# Nanobody mutations against an Amycolatopsis ACT domain-containing protein

Target, an ACT domain-containing protein from Amycolatopsis: MTLSASTVSKTPEFPSYRSMTTHVVGGLAGVLRVVSLLHSRRYAVRNLGVSVREGVVESRVDCTVLLTEAEAVLLLDRLKRMPAVVSAEKA

Starting nanobody, numbered sequentially along the chain: QVQLQESGGGLVQAGGSLRLSCAASERTYNIYPMGWFRQGPGKEREFAAAIVLINGRIYYADSVKGRFTISRDNDKNTVYLQMNSLKPDDTAVYYCAALAVPDGDDDDDDDGEFYWGQGTQVTVSS

Predicted structure:
Amino acid sequence: MTLSASTVSKTPEFPSYRSMTTHVVGGLAGVLRVVSLLHSRRYAVRNLGVSVREGVVESRVDCTVLLTEAEAVLLLDRLKRMPAVVSAEKA
Amino acid sequence: QVQLQESGGGLVQAGGSLRLSCAASERTYNIYPMGWFRQGPGKEREFAAAIVLINGRIYYADSVKGRFTISRDNDKNTVYLQMNSLKPDDTAVYYCAALAVPDGDDDDDDDGEFYWGQGTQVTVSS
């Protein structure tokens, strides 16, 4: 699969709510990194759900964010690059 | 549900300006983007501009960037579209659009619904 198969939309569009799931390591510290990114970059978060459990290596962050498709692609890419993030995908 | 009321359309000469307004009828809905779409003769409805009310982020279609300005009223669920340097190609029915989530259903996974105004005609003569 080449990068050319990864379409980057240049077309502006009306933003809509988009849901995504992020899995992180490092417990609460990993979760905090994800939440801090959302806050510091001023994303309009409608919903945020977090699951952190003792003895479970990965924590889960679910969020619904008001984004265009292009912005959602960018946010997912940013999340995937974070050291603590195992995965990030559309929900 | 949410009712959107547009105003400000009309006939204007090329190079002229118009200001459209859109007022949303309900304050019982959670924060949403509001904006404008347009449909020219024989064309598909297309995005023109949007503003996210909670964080002020603004989006423009390339075809109107630099000529149109979207803004909001601080006190009301009202948005404006200032259209400058109008061209005949800007002739269209302009529709206000909003994405709204009911206040009583503030849970979680509700992505909201799109609401549309009735449209206002803008005609730009050469």

All structures and binding changes reported here were computational predictions rather than measurements.

## Tryptophan in place of Tyr59

Tryptophan at binder position 59, in CDR2, was predicted to weaken binding relative to the starting design, which remained the reference. Tyr59 had rested against target Pro15, Thr68 and Glu71 and hydrogen-bonded to Glu71. The mutant could not be placed reliably, possibly because the larger ring lacked room and had no hydroxyl to offer.

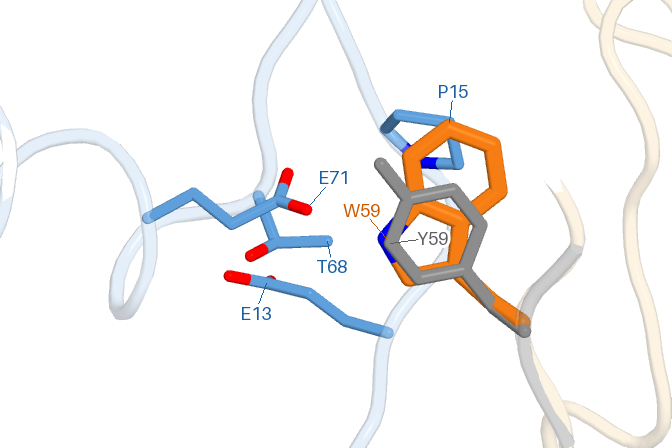
Tryptophan in place of Tyr59, overlaid on the earlier pose near target Pro15, Thr68 and Glu71, with the old side chain gray, the new one orange and target residues blue. Here and below, any dashes link polar atoms that lie close in one sampled model; the text counts only contacts that most of the models share.

## Phenylalanine in place of Val52

Predicted binding was much weaker with phenylalanine at CDR2 position 52, and the mutation was dropped. Binder Val52 had lain against target Leu66, but no dependable pose emerged with the aromatic ring, suggesting that this hydrophobic contact had little spare room.

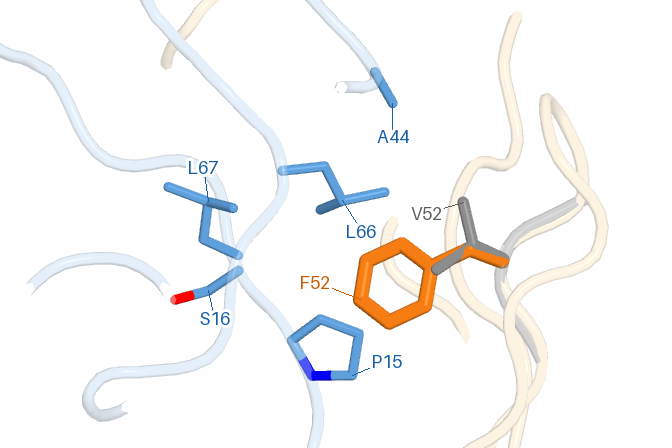
Phenylalanine in place of Val52, overlaid on the earlier pose near target Pro15 and Leu66.

## Glycine in place of Asp107 and alanine in place of Asp108

These two CDR3 mutations left predicted binding essentially unchanged and were not kept. Binder Asp108 had made backbone hydrogen bonds with target Arg46 and Asn47, which Ala108 only grazed. Position 107 was marginal before and after. Neither acidic side chain appeared essential.

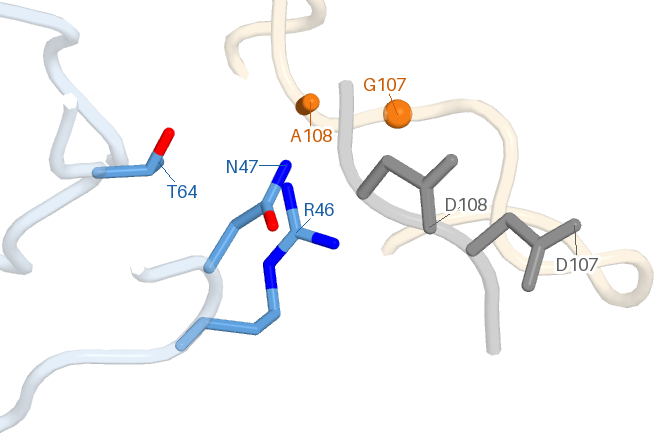
Glycine in place of Asp107 and alanine in place of Asp108 near target Arg46 and Asn47, with the old binder overlaid on the new pose.

## Valine in place of Pro33 and asparagine in place of Asp110

Together, these mutations in CDR1 and CDR3 were predicted to strengthen binding, and the design became the reference. Binder Val33 touched target Phe14, Pro15 and Leu66, as proline had, and Asn110 retained the backbone hydrogen bond to target Arg46. The unchanged contacts did not explain the gain, and neither mutation could be credited alone.

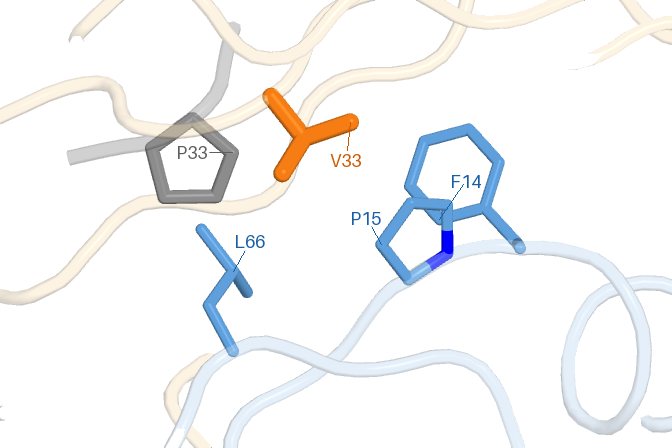
Valine in place of Pro33 beside target Phe14, Pro15 and Leu66.

## Methionine in place of Ala50

Methionine at CDR2 position 50 made predicted binding much weaker and was rejected. Binder Ala50 had sat against target Phe14, whereas the mutant had no reliable placement. The long side chain probably took space needed by the target's ring.

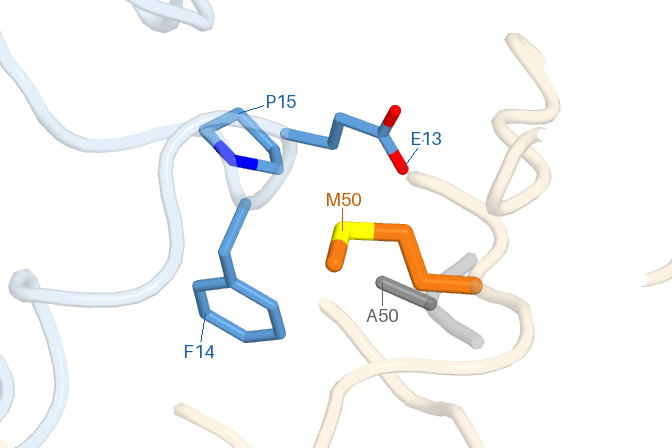
Methionine in place of Ala50 near target Glu13, Phe14 and Pro15.

## Proline in place of Tyr32

With proline at CDR1 position 32, predicted binding was stronger, and this design became the reference. Both old and new residues contacted target Tyr17, while binder Val101 lost contact with target Arg46. No added contact accounted for the improvement, although a smaller side chain may have fitted more easily beside Tyr17.

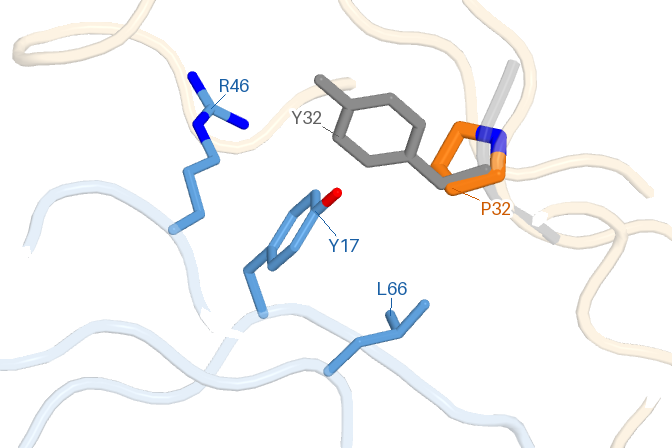
Proline in place of Tyr32 near target Tyr17, Arg46 and Leu66.

## Glutamate in place of Asp111

Glutamate at CDR3 position 111 had little effect on predicted binding and was not adopted. The longer side chain still met target Tyr17 and added a salt bridge to target Lys10 and a hydrogen bond to Ser19. Other contacts also formed, but the salt bridge between binder Arg57 and target Glu71 disappeared, perhaps cancelling the gains.

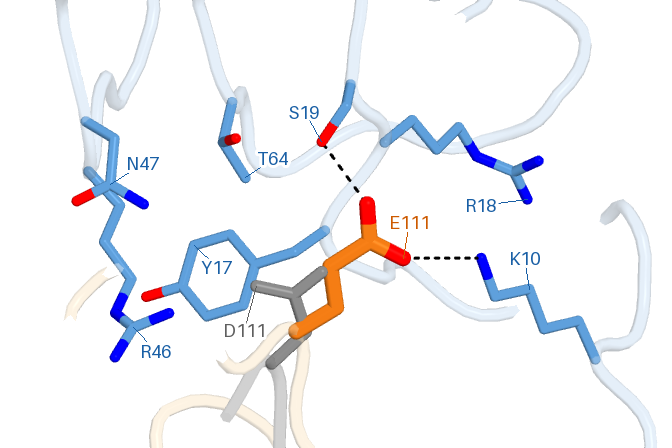
Glutamate in place of Asp111 near target Lys10, Tyr17 and Ser19.

## Tyrosine in place of Asp106

Predicted binding was about the same with tyrosine at CDR3 position 106, so the reference stood. Binder Asp106 had only brushed target Arg46, and tyrosine found no lasting contact, consistent with a position outside the main interface.

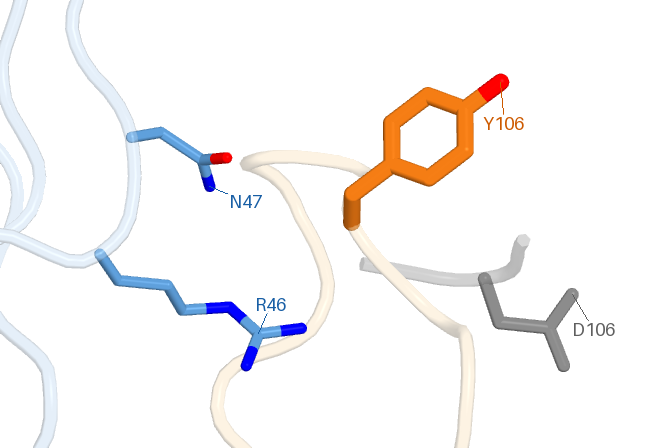
Tyrosine in place of Asp106 near target Arg46 and Asn47, with the old binder overlaid on the new pose.

## Alanine in place of Pro32

Alanine at binder position 32 left predicted binding level, and proline was retained. Alanine kept the contact with target Tyr17, and binder Asn55 hydrogen-bonded to the backbone of target Arg42. This suggested that proline's earlier advantage reflected small size more than rigidity.

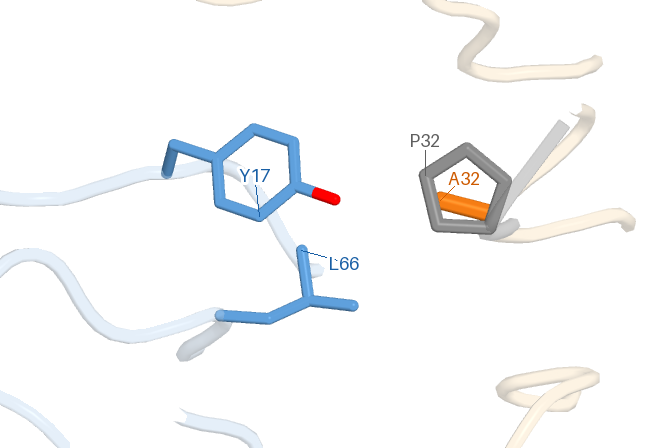
Alanine in place of Pro32 near target Tyr17 and Leu66.

## Serine in place of Asp107

No appreciable change in predicted binding followed from serine at binder position 107, and it was not kept. Aspartate had grazed target Arg46 and Asn47, and serine grazed only Arg46. The charge seemed to contribute little at such a distance.

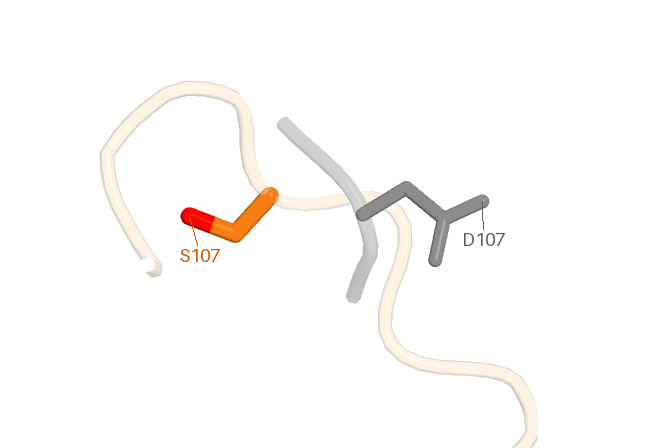
Serine in place of Asp107, with the old binder overlaid on the new pose and no target residue close enough to draw.

## Methionine in place of Val33 and arginine in place of Asp111

This pair left predicted binding similar to that of the reference and was set aside. Binder Met33 held target Phe14 and Pro15 but lost Leu66, while Arg111 stayed against target Tyr17 and hydrogen-bonded to Ser19. Neighboring contacts were both gained and lost, so opposing effects could have been hidden.

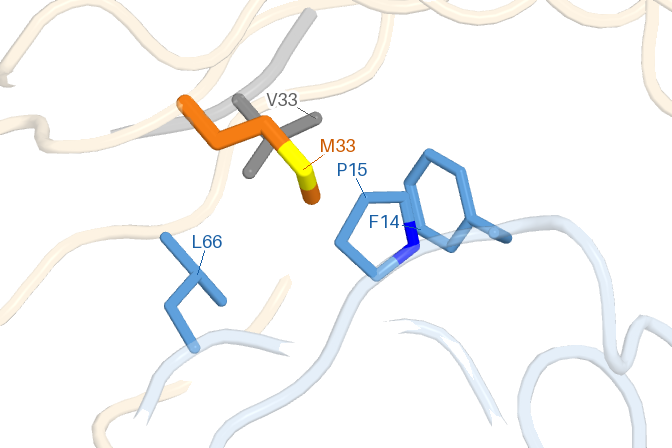
Methionine in place of Val33 beside target Phe14, Pro15 and Leu66.

## Valine in place of Ala50

Valine at binder position 50 was predicted to weaken binding, so alanine stayed. Valine reached target Pro15 as well as Phe14, but binder framework residue Phe47 lost contact with Phe14. As with methionine, added bulk appeared to disturb the seating of the target's ring.

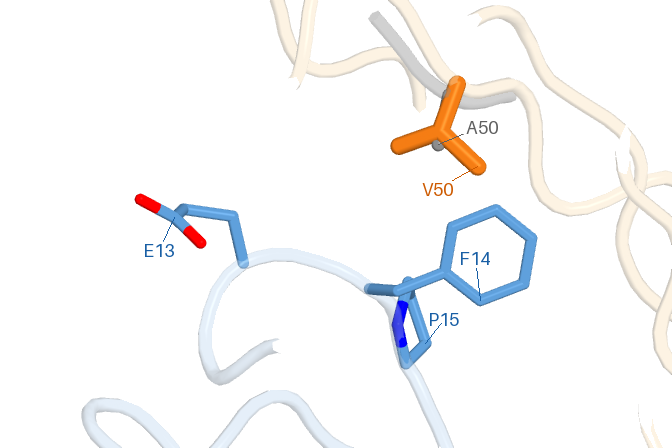
Valine in place of Ala50 near target Glu13, Phe14 and Pro15.

## Aspartate in place of Leu99

Predicted binding was weaker with aspartate at CDR3 position 99, and the mutation was discarded. Binder Leu99 had packed against target Tyr17, whereas aspartate only skimmed target residues Phe14 to Tyr17. The pose moved, and despite some new contacts, binder Ala97 lost target Phe14 and binder Asn110 lost its bond to target Arg46. A short, charged side chain probably suited this largely nonpolar surface poorly.

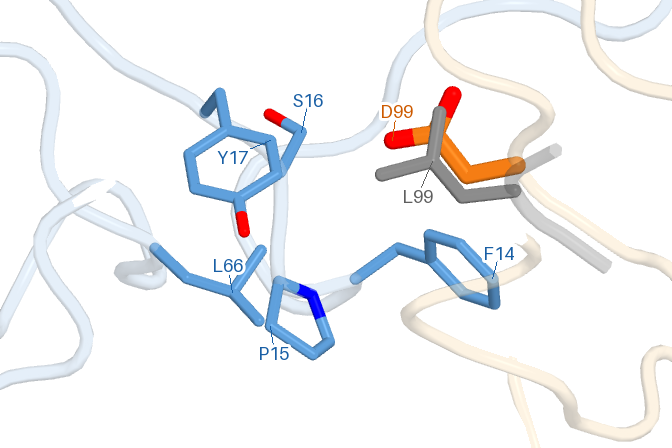
Aspartate in place of Leu99 near target Phe14, Pro15, Ser16 and Tyr17.

## Tryptophan in place of Pro32 and glutamine in place of Phe114

The combination of these CDR1 and CDR3 mutations was predicted to weaken binding and was not carried forward. Binder Phe114 had contacted target Leu3, Val8 and Phe14, with a backbone-to-backbone hydrogen bond to Leu3; glutamine kept only Phe14. Trp32 touched target Arg46 as well as Tyr17, but the pose shifted and binder Leu99 and Val101 left Tyr17. Crowding at 32 or lost hydrophobic contact at 114 could have been responsible.

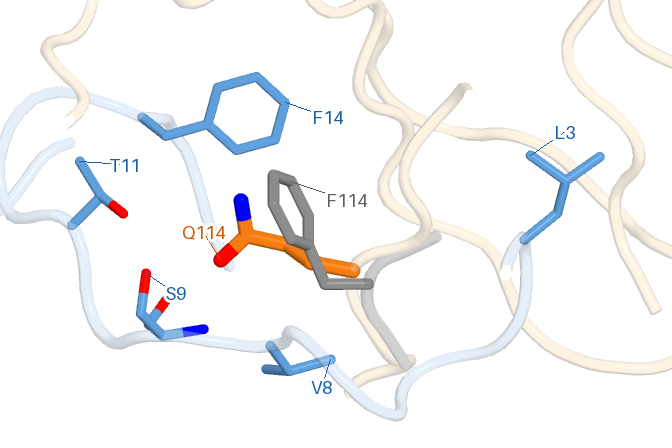
Glutamine in place of Phe114 near target Leu3, Val8 and Phe14.

## Arginine in place of Pro32 and glutamate in place of Val33

With both charged residues in CDR1, predicted binding was much weaker, and the reference was retained. Binder Pro32 and Val33 had covered target Tyr17, Phe14, Pro15 and Leu66, but the mutant gave no trustworthy pose. Burying charge on this patch was probably costly, although the two effects were not separated.

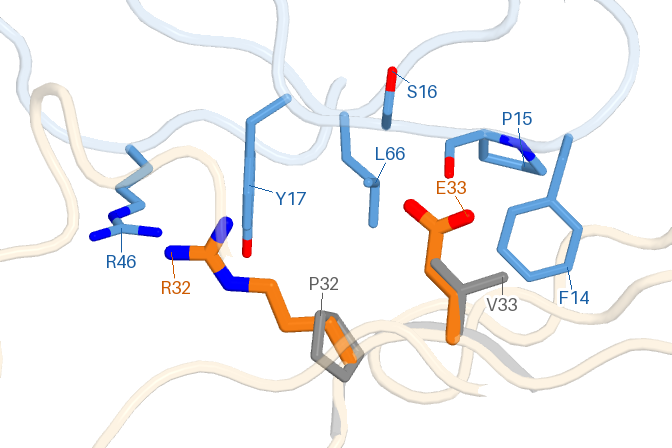
Arginine in place of Pro32 and glutamate in place of Val33, overlaid on the earlier pose near target Phe14, Pro15, Tyr17 and Leu66.

## Glycine in place of Asp107

On its own, glycine at binder position 107 made no real difference to predicted binding and was not adopted. Faint contact with target Arg46 persisted and that with Asn47 lapsed. As with serine, the side chain appeared dispensable.

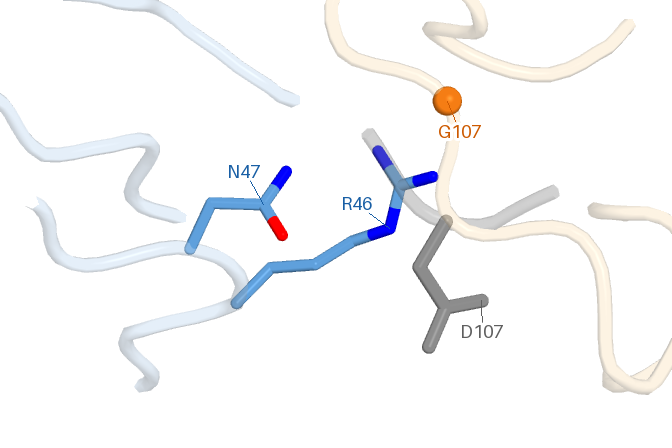
Glycine in place of Asp107 near target Arg46 and Asn47.

## Methionine in place of Val33

Methionine alone at binder position 33 was predicted to weaken binding, so valine remained. It again kept target Phe14 and Pro15 but lost Leu66, while binder Ala97 and Val101 lost target Phe14 and Tyr17, respectively. Compact valine seemed to fit better, and Arg111 may have offset this penalty in the earlier pair.

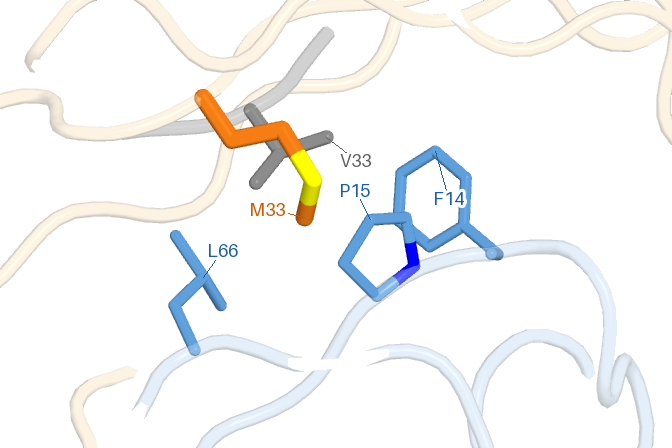
Methionine in place of Val33 near target Phe14, Pro15 and Leu66.

## Aspartate in place of Glu113 and tyrosine in place of Phe114

Predicted binding held steady with these two CDR3 mutations, which were not kept. Binder position 113 lost a faint contact with target Thr2. Tyr114 gave up target Leu3 and its backbone bond but retained Val8 and Phe14 and added Ser16, apparently a roughly even exchange.

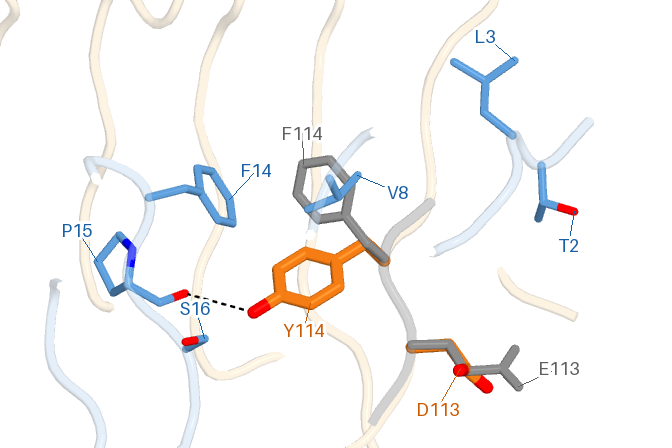
Aspartate in place of Glu113 and tyrosine in place of Phe114 near target Thr2, Leu3, Val8, Phe14 and Ser16.

## Isoleucine in place of Phe114

Isoleucine at binder position 114 was predicted to strengthen binding, and the design became the reference. It kept target Phe14, exchanged Leu3 and Val8 for Thr11, and made its backbone bond with Ser6 instead of Leu3. Binder Trp116 also hydrogen-bonded to target Ser6, binder Leu99 reached target Ser16, and binder Asp111 formed a salt bridge with target Arg46. The smaller, branched side chain may have let the target's N-terminal segment settle more favorably.

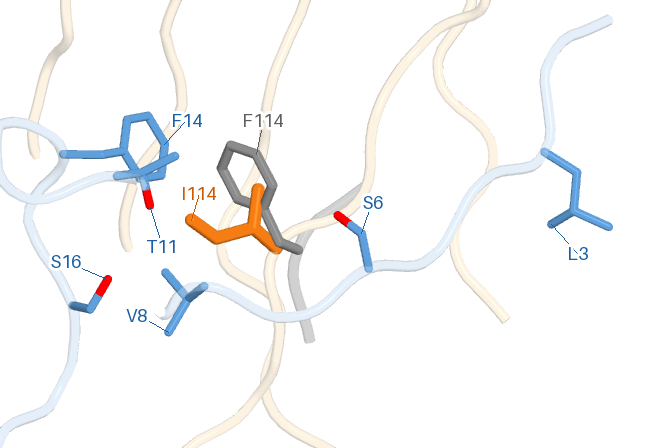
Isoleucine in place of Phe114 near target Leu3, Ser6, Val8, Thr11 and Phe14.

## Final design and target preferences

The best design carried Pro32, Val33, Asn110 and Ile114. Its predicted binding was much stronger than that of the starting nanobody, with moderate confidence in the modelled interface.

Final sequence: QVQLQESGGGLVQAGGSLRLSCAASERTYNIPVMGWFRQGPGKEREFAAAIVLINGRIYYADSVKGRFTISRDNDKNTVYLQMNSLKPDDTAVYYCAALAVPDGDDDDDNDGEIYWGQGTQVTVSS

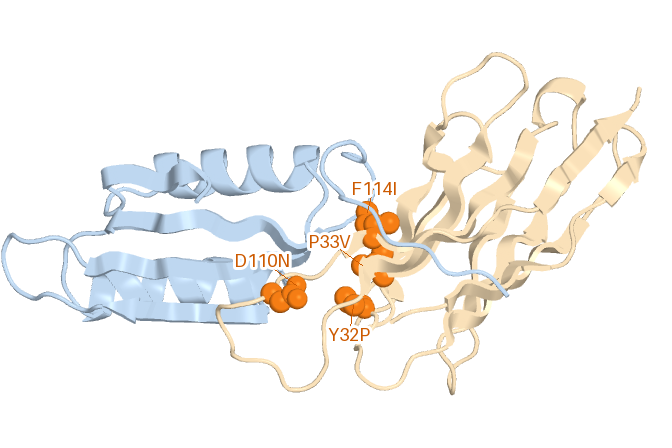
The final complex, with the target pale blue, the binder pale orange and side chains that differ from the start as orange spheres.

The predictions favored closely fitting nonpolar side chains around target Phe14, Pro15, Tyr17 and Leu66. Binder Val33, Phe37, Phe47, Ala50, Ala97 and Ile114 surrounded Phe14; Val33, Val52 and Ile54 covered Leu66; and Pro32, Leu99 and Val101 met Tyr17. Small residues were preferred at binder positions 32 and 50, valine at 33 and 52, leucine over aspartate at 99, and isoleucine over phenylalanine at 114.

Polar contacts bordered this core, with binder Tyr59 and Arg57 engaging target Glu71, and binder Asn110 and Asp111 engaging target Arg46. Binder positions 106 to 108 tolerated the mutations tried but offered no gain. The predictions argued against added bulk at binder positions 33, 50, 52 and 59, and against charge at 99 or at 32 and 33 together.